# Substitutions in a nanobody modelled against a bacterial DUF4286 domain-containing protein

The starting nanobody covered a face of a bacterial DUF4286 domain-containing protein formed mainly by β-strands, with neighbouring loops and part of a helix. CDR3 lay across the strands, CDR1 met them at one side, and CDR2 reached toward the helix.

Target sequence: MFLFNVTTHLDEAQEAEWLHWMQEEHIPTLLKGDYFNSATLTKVMVEEPMGGVTYTVQYTTDHKAIINGLYDRQAADLEAQLMKKFGSEVLSFKTPLKIIGQY

Starting nanobody: DVQLVESGGGLVQPGGSLRLSCAASGDISSALAVGWYRQAPGKQRELVATITSGYYTKYADSVKGRFTISRDNAKNTVYLQMNSLRPEDTAVYYCNALMPDGIVGVKRYWGQGTLVTVSS

This is the structural model for those sequences.
């Protein structure tokens, strides 16, 4: 099983709207497909000194292809949706992880 | 760590042009955004222009149509072409990069600045 981490940095002014969209629209839409099994949305408690807030969404999947760029197509679609809704003020990066164990 | 070094500042007459360069010591192709800020005497630092890793650009209203940001990942360099310069553009211009910091963090890097003076 794999964990796909998406870290997003955004301005405080966009936070409420971005959270609402993520929780009510974006995450449910991704989970409606058969690629991601679950998602965990977290706020990073260590803040960047020059402002902004950082969140993660950790998706689980059985698809190893996420390492080899299948998410790149989903990432391009995600970037387009973010640009349409929030402009260039919401910035994100992705980290694929392999789950070795849960205790 | 990333080090950023600006160049290309100087004295120019109103209506003139300058091209600022920002050379990075680290690979800026992984930066979430790179850009230019400026600070005039007695004022707060303000955004001038940014360009994302996806090449989306944003400009301050005061510079739209006059300034153009670009990036050359092969040269690890960010540019600001400044045309139709006005006295109000007089400031120290700072290069900035927002980088991933581990899996969950971000970190901003700043250059030391280059002075642009627009004066008769």
């Amino acid at each position: 099983m794999f964990l796909f981490n998406v870290t997003t940095h955004l301005d405080e002014a966009q936070e409420a709207e971005w959270l609402h969209w993520m929780q009510e629209e974006h995450i449910p839409t991704l989970l409606k497909g058969d690629y991601f099994n679950s998602a965990t949305l977290t706020k990073v408690m260590v803040e960047e000194p020059m402002g902004g807030v950082t969140y993660t969404v950790q998706y689980t999947t059985d698809h190893k292809a996420i390492i080899n760029g299948l998410y790149d197509r989903q990432a391009a679609d995600l970037e387009a949706q973010l640009m349409k809704k929030f402009g260039s003020e919401v910035l994100s990066f992705k980290t694929p992880l392999k789950i070795i164990g849960q205790y | 760590d990333v080090q950023l070094v600006e160049s290309g500042g100087g004295l120019v007459q109103p209506g003139g042009s300058l091209r600022l360069s920002c050379a990075a010591s680290g690979d800026i192709s992984s930066a979430l955004a790179v850009g230019w800020y400026r600070q005039a005497p007695g004022k707060q630092r303000e955004l001038v222009a940014t360009i994302t890793s996806g090449y989306y650009t944003k400009y301050a209203d005061s510079v739209k149509g006059r300034f153009t940001i670009s990036r050359d990942n092969a040269k690890n360099t960010v540019y600001l072409q400044m045309n139709s310069l006005r006295p109000e553009d007089t400031a120290v211009y700072y290069c900035n990069a927002l980088m991933p910091d581990g899996i969950v963090g971000v970190k901003r890097y700043w250059g030391q600045g280059t002075l642009v003076t627009v004066s008769s």

All structures and binding outcomes came from computed models of the interface, and none was measured. Numbering is sequential along each chain rather than by an antibody scheme. Every substitution was in the nanobody, and each variant was compared with the working design, the best obtained up to that point.

## L98Q

L98, in CDR3, rested against target H9. Replacing it with glutamine caused a large predicted loss, and the variant could not be placed reliably on the target. The nonpolar leucine probably covered the histidine ring in a way that a polar amide could not. The starting sequence remained the working design.

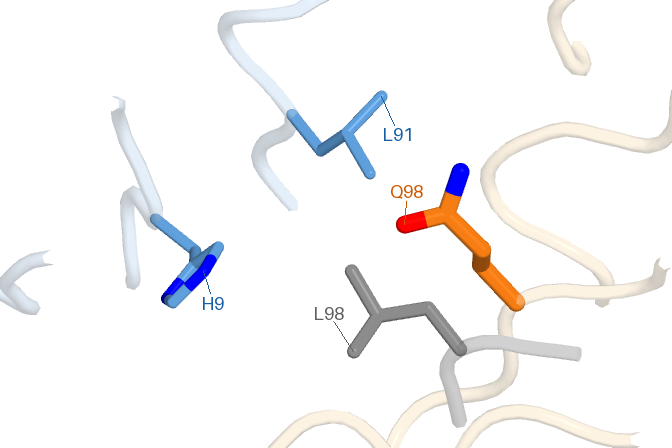
L98Q beside target H9 and L91, with the old side chain gray, the new one orange and target residues blue. The close-ups each come from a single predicted structure, whose polar contacts are dashed; the text goes by what most predictions agree on, which may be fewer bonds.

## Y56E

Y56, in CDR2, lay against target M83 and S88. Glutamate here was predicted to be neutral and was not adopted. It still reached M83 but not S88, suggesting that the aromatic ring contributed little.

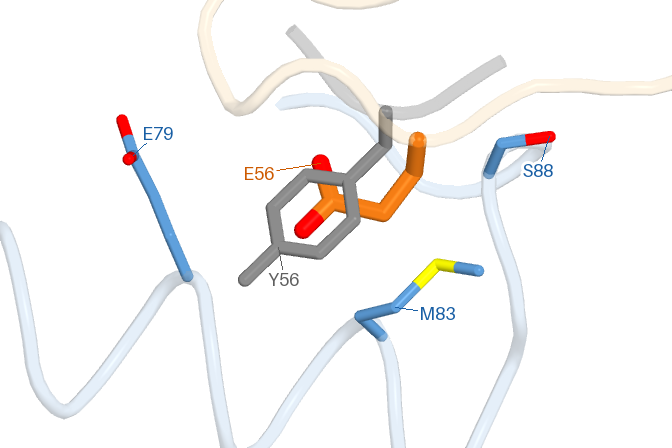
Y56E with target E79, M83 and S88.

## G105H

G105, in CDR3, only grazed target F93. With histidine, predicted affinity increased. The new side chain settled against target V46, probably covering a nonpolar loop residue that glycine could not reach. This variant became the working design.

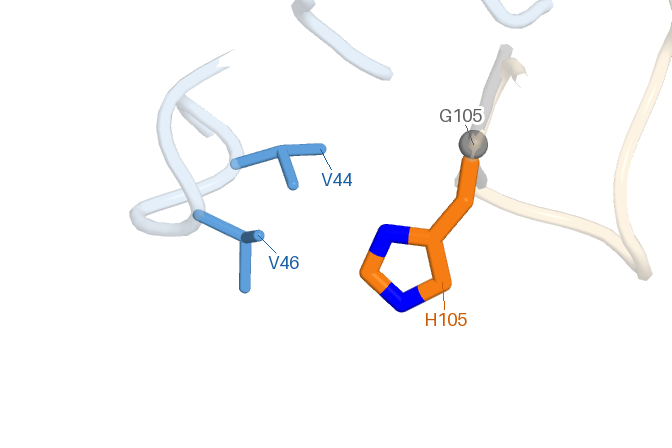
G105H with target V44 and V46.

## L32Y

L32, in CDR1, sat against target L91 and F93. Tyrosine was predicted to be severely damaging and was rejected. No reliable binding mode emerged, but the larger, rigid ring may not have fitted a hydrophobic site that accommodated leucine.

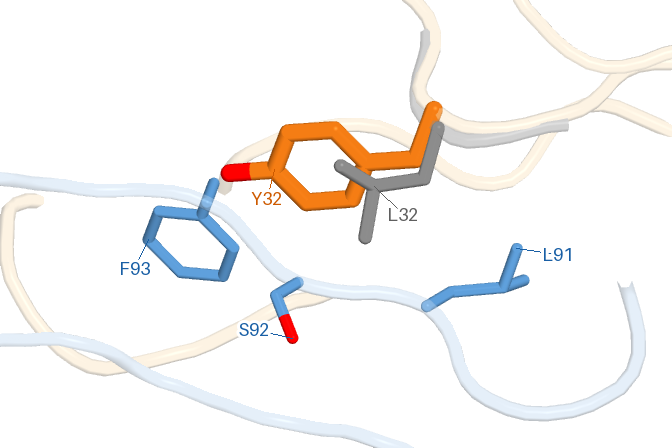
L32Y, laid onto the earlier design's pose, with target L91, S92 and F93.

## P100L

P100, in CDR3, also contacted target F93. Predicted affinity fell sharply with leucine, and the substitution was discarded. The nanobody's placement became uncertain. Since leucine is also nonpolar, proline's compact shape or its restraint of the loop backbone probably mattered.

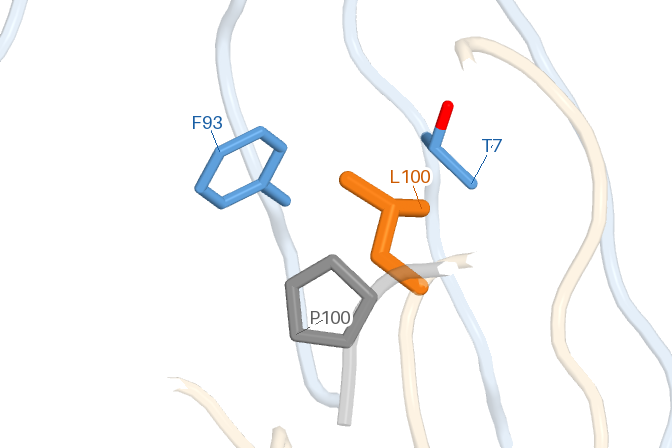
P100L with target T7 and F93.

## A33T, T52W, Y56E and P100H

In CDR1, A33 brushed target L91. In CDR2, T52 and Y56 met target S88 and M83, respectively, while P100 lay on target F93. The combination gave a large predicted loss and was dropped. Without a dependable model of the complex, the cause was unresolved. Removal of the proline was a plausible contributor given P100L, as was the bulk of tryptophan.

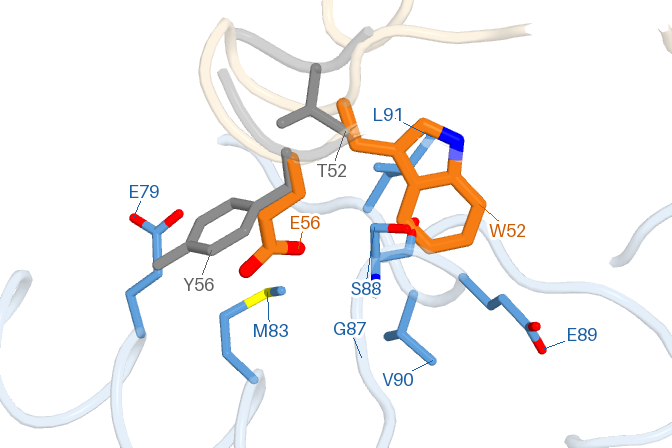
T52W and Y56E, laid onto the earlier design's pose, near target E79, M83, S88 and E89.

## S29F, H105G, V106P and K107R

S29 in CDR1 and K107 in CDR3 had no persistent target contacts, whereas H105 touched target V46 and V106 touched target H9. Together the substitutions were predicted to be highly deleterious and were not kept. No convincing complex was obtained. The set undid the earlier histidine gain, and proline may have distorted CDR3, but the effects could not be separated.

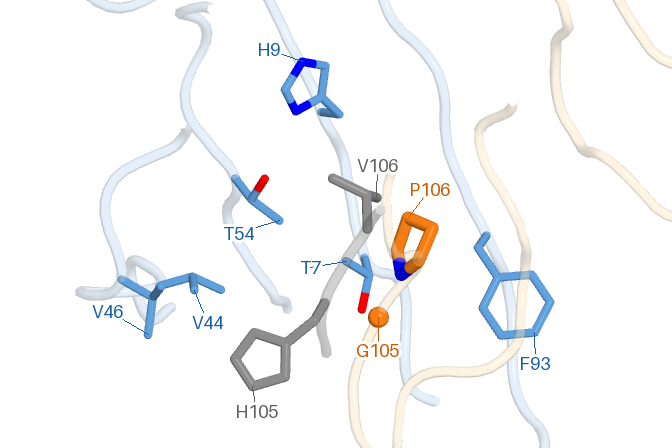
V106P and H105G with target T7, H9, V44, V46, T54 and F93.

## V104S

V104, in CDR3, leaned on target T56. Serine was predicted to be tolerated, with no gain, so valine stayed. S104 made only glancing contacts with target T7, V44, T54, T56 and F93, and nanobody I103 lost its packing against target N5. New contacts, from framework Y37 to target M50 and from H105 to target V44, may have compensated.

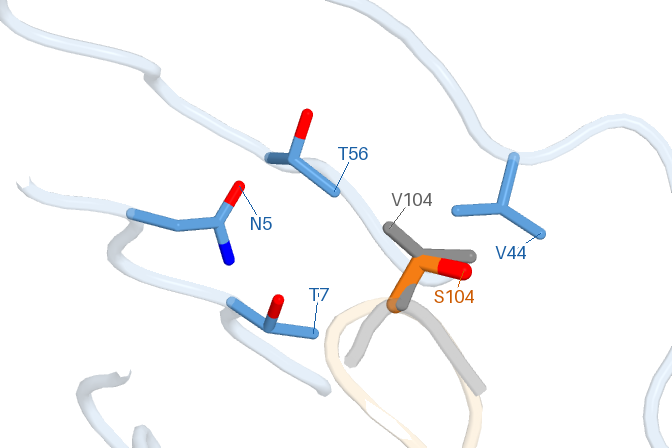
V104S with target N5, T7, V44 and T56.

## A33Q, T52N, D101N and V104I

A33 lightly touched target L91, T52 met target S88 and V104 met target T56, while D101 in CDR3 had no lasting contact. This set was predicted to be beneficial and was carried forward.

Q33 lay more fully against target L91, and N52 hydrogen-bonded to the backbone of target G87, which Y56 now also touched. I104 spanned target V44 and T56, and N101 remained without a stable partner. Closer nonpolar packing and the backbone bond could both have helped, although no single substitution could be credited.

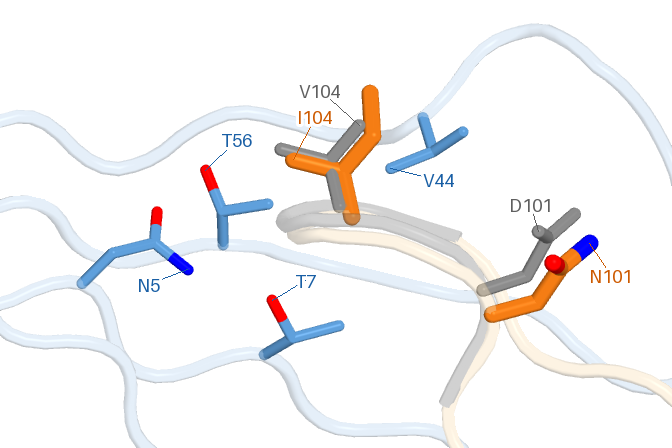
V104I and D101N with target N5, T7, V44 and T56.

## Y56H, L98A, I104L and R108Y

Y56 covered target M83, G87 and S88. In CDR3, L98 contacted target H9, I104 target V44 and T56, and R108 target M50. Predicted affinity decreased greatly, leaving the working design unchanged.

Y108 hydrogen-bonded to target H9 and touched H9, M50 and L91, and Q33 bonded to the target S88 backbone. However, H56 retained only target M83, L104 only V44, and A98 merely skimmed L91. Nanobody L32, N52 and I103 also lost interactions with target L91, G87 and N5, respectively. The new bonds apparently did not offset this widespread loosening.

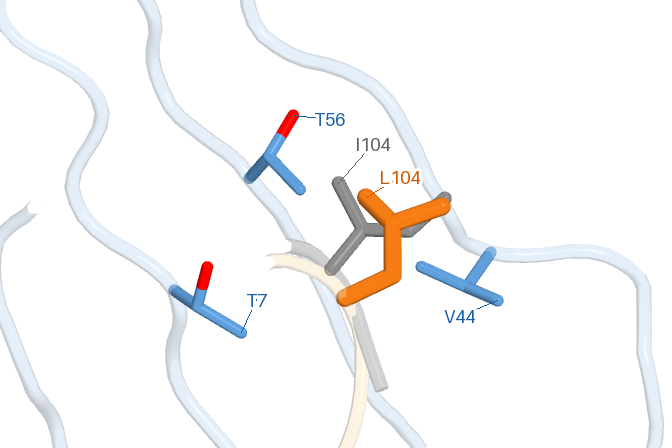
I104L with target T7, V44 and T56.

## I104R

I104 bridged target V44 and T56. Arginine produced a predicted loss and was not retained. It hydrogen-bonded to target T56 and Q58 but left V44, while the N52 bond to target G87 and the I103 packing against target N5 disappeared. Because serine had been tolerated in an earlier background, length or charge seemed a likelier problem than polarity itself.

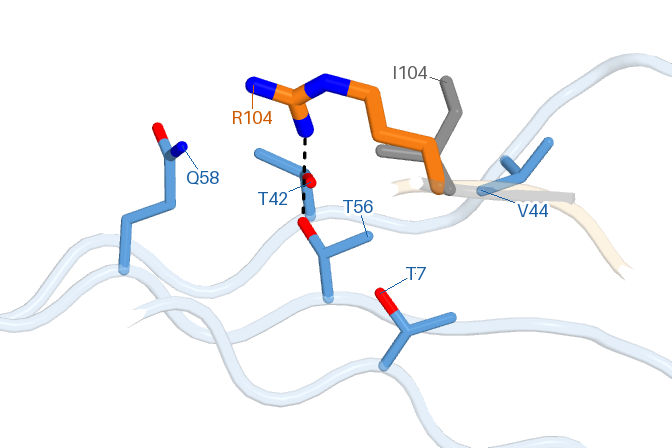
I104R with target T7, T42, V44, T56 and Q58.

## L32M, Q33F, Y56H and I104Q

L32 contacted target L91 and F93, and Q33 shared L91. Y56 lay over target M83, G87 and S88, and I104 over target V44 and T56. The combination was predicted to be strongly deleterious and was set aside.

M32 and F33 preserved the CDR1 contacts, with M32 adding target S92. H56 kept only target M83 and Q104 only T56, and N52 and I103 again lost the same interactions. Poorer fit in CDR2 and CDR3 may have contributed, but no substitution was isolated.

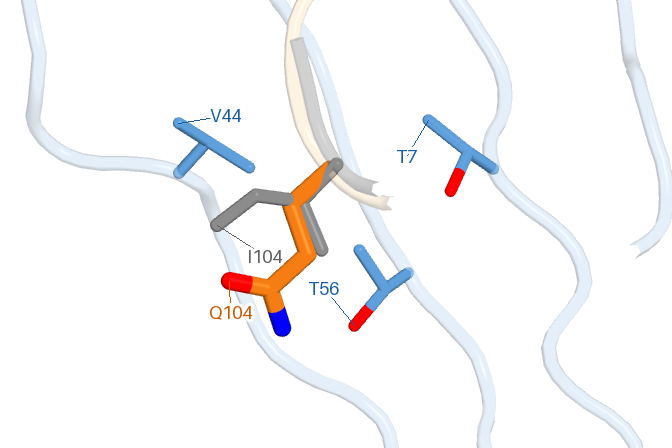
I104Q with target T7, V44 and T56.

## V106Y

V106 sat against target H9. A large predicted loss followed its replacement by tyrosine, so valine was kept. Y106 touched target H9, E48, M50 and T54, and L32 gained target S92. Meanwhile, L98 came away from target H9 and framework W110 from target M50. The bulky ring probably made its contacts at its neighbours' expense.

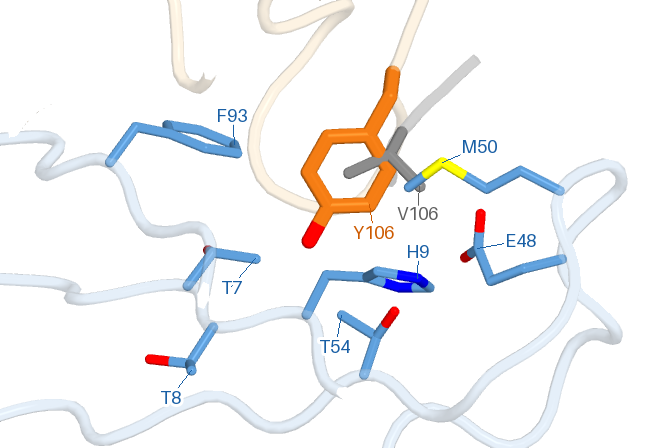
V106Y with target T7, H9, E48, M50, T54 and F93.

## I103T and H105G

I103, in CDR3, lay against target N5 and T95 and made a backbone hydrogen bond to T7, while H105 contacted target V46. Predicted affinity decreased, and the pair was rejected. T103 preserved these contacts and added a backbone bond to target N5, but G105 only brushed target F93. N52 and Y56 both lost target G87. Removing the histidine could explain the result, so the effect of threonine remained uncertain.

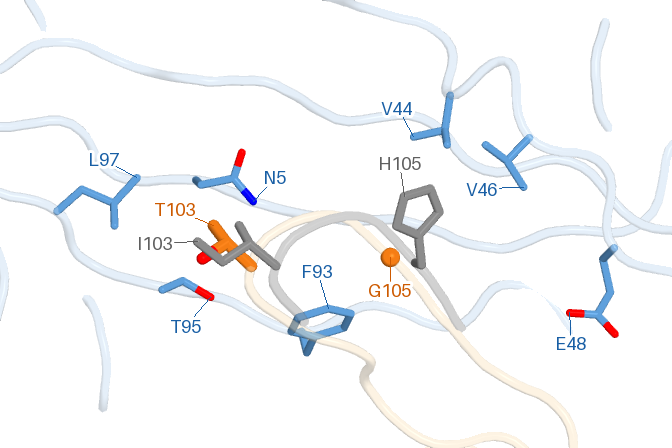
I103T and H105G with target N5, V44, V46, F93 and T95.

## L98R

L98 still rested on target H9. Arginine was predicted to be very damaging and was not adopted. R98 hydrogen-bonded to target H9, formed a salt bridge with E89 and touched L91. Nanobody Q33 and T50 also bonded to target E89, and S53 to target E79, but N52 and Y56 lost their hold on the target G87–S88 loop. Together with L98Q, this suggested that polar bonds were a poor replacement for leucine's nonpolar fit.

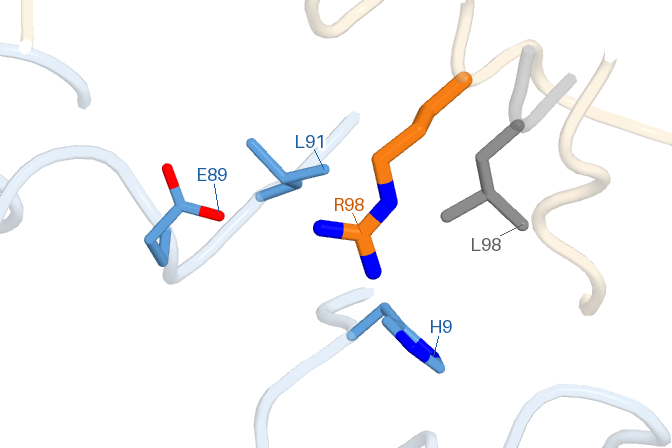
L98R with target H9, E89 and L91.

## Q33A

Q33 lay against target L91. Reversion to alanine left predicted affinity essentially unchanged, and glutamine was retained. A33 also contacted L91, so the earlier gain with A33Q, T52N, D101N and V104I probably owed little to glutamine.

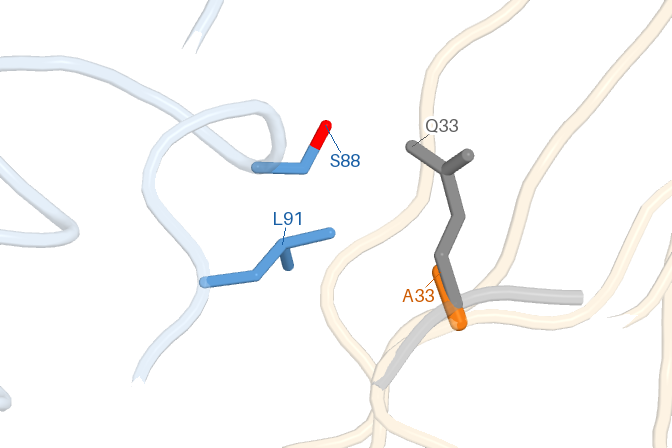
Q33A with target S88 and L91.

## L32E and P100G

L32 and P100 both contacted target F93, and L32 also met target L91. Predicted affinity dropped steeply, and the pair was discarded. The binding mode could not be established. A charge against the hydrophobic patch and a more flexible CDR3 were both plausible causes.

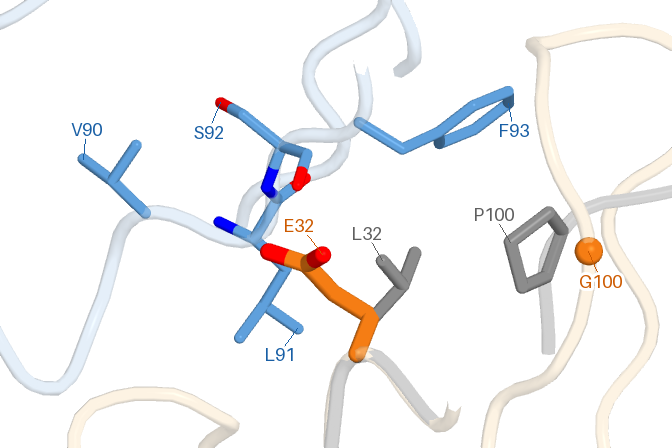
L32E and P100G, laid onto the earlier design's pose, with target V90, L91, S92 and F93.

## G54Q and K58N

In CDR2, G54 had no consistent target contact, and K58 formed a salt bridge with target E89. The pair was predicted to be advantageous and became the working design.

Q54 reached target E79 on the helix, while N58 only skimmed target S88 and E89. Nanobody Q33 and T50 now hydrogen-bonded to E89. The N52 backbone bond moved from target G87 to S88, and Y56 left both residues. The helix contact and the rearranged bonds may have outweighed the salt bridge, though neither substitution was tested alone.

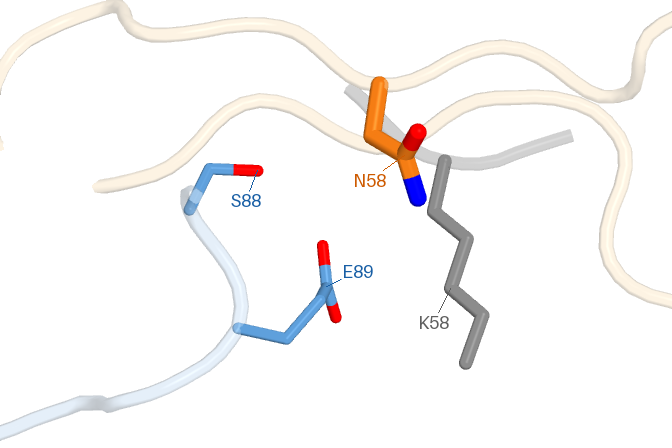
K58N with target S88 and E89.

## The resulting design

The best design overall carried A33Q, T52N, G54Q, K58N, D101N, V104I and G105H. Its interface was modelled with confidence, and its predicted affinity was far above that of the starting nanobody.

Final sequence: DVQLVESGGGLVQPGGSLRLSCAASGDISSALQVGWYRQAPGKQRELVATINSQYYTNYADSVKGRFTISRDNAKNTVYLQMNSLRPEDTAVYYCNALMPNGIIHVKRYWGQGTLVTVSS

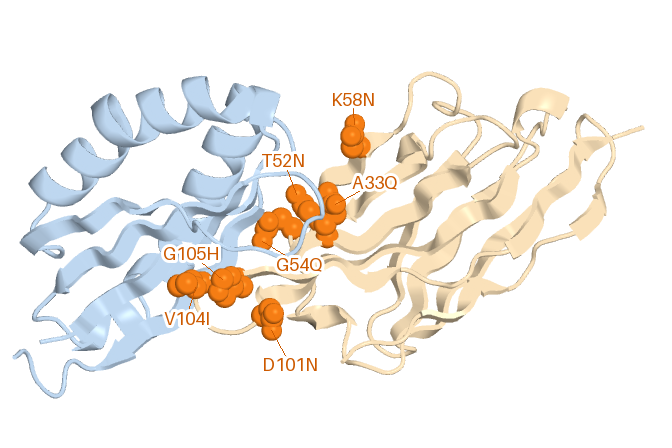
The whole final complex, with the target pale blue, the nanobody pale orange and side chains that differ from the start as orange spheres.

## What the predictions favored

The predictions favored compact nonpolar side chains over the target's strands: nanobody L32 on target L91 and F93, P100 on F93, and L98 and V106 on H9. Tyrosine at 32 or 106, leucine at 100, and glutamine or arginine at 98 each caused a large predicted loss. Nanobody I103 supplied backbone bonds to target N5 and T7, and V106 and R108 covered target M50. Position 104, over target T56, accepted valine, serine or isoleucine but disfavored arginine, and histidine was preferred to glycine at 105.

Around the target's S88–E89 loop and helix, the models favored uncharged polar residues: nanobody Q33 and T50 at E89, N52 at the S88 backbone, and Q54 at E79. Positions 33 and 56 tolerated some change, and the K58 salt bridge was dispensable when G54Q accompanied its removal. The substitutions to avoid were bulky or charged ones that disturbed the fit over the strands, even when they added contacts or hydrogen bonds of their own.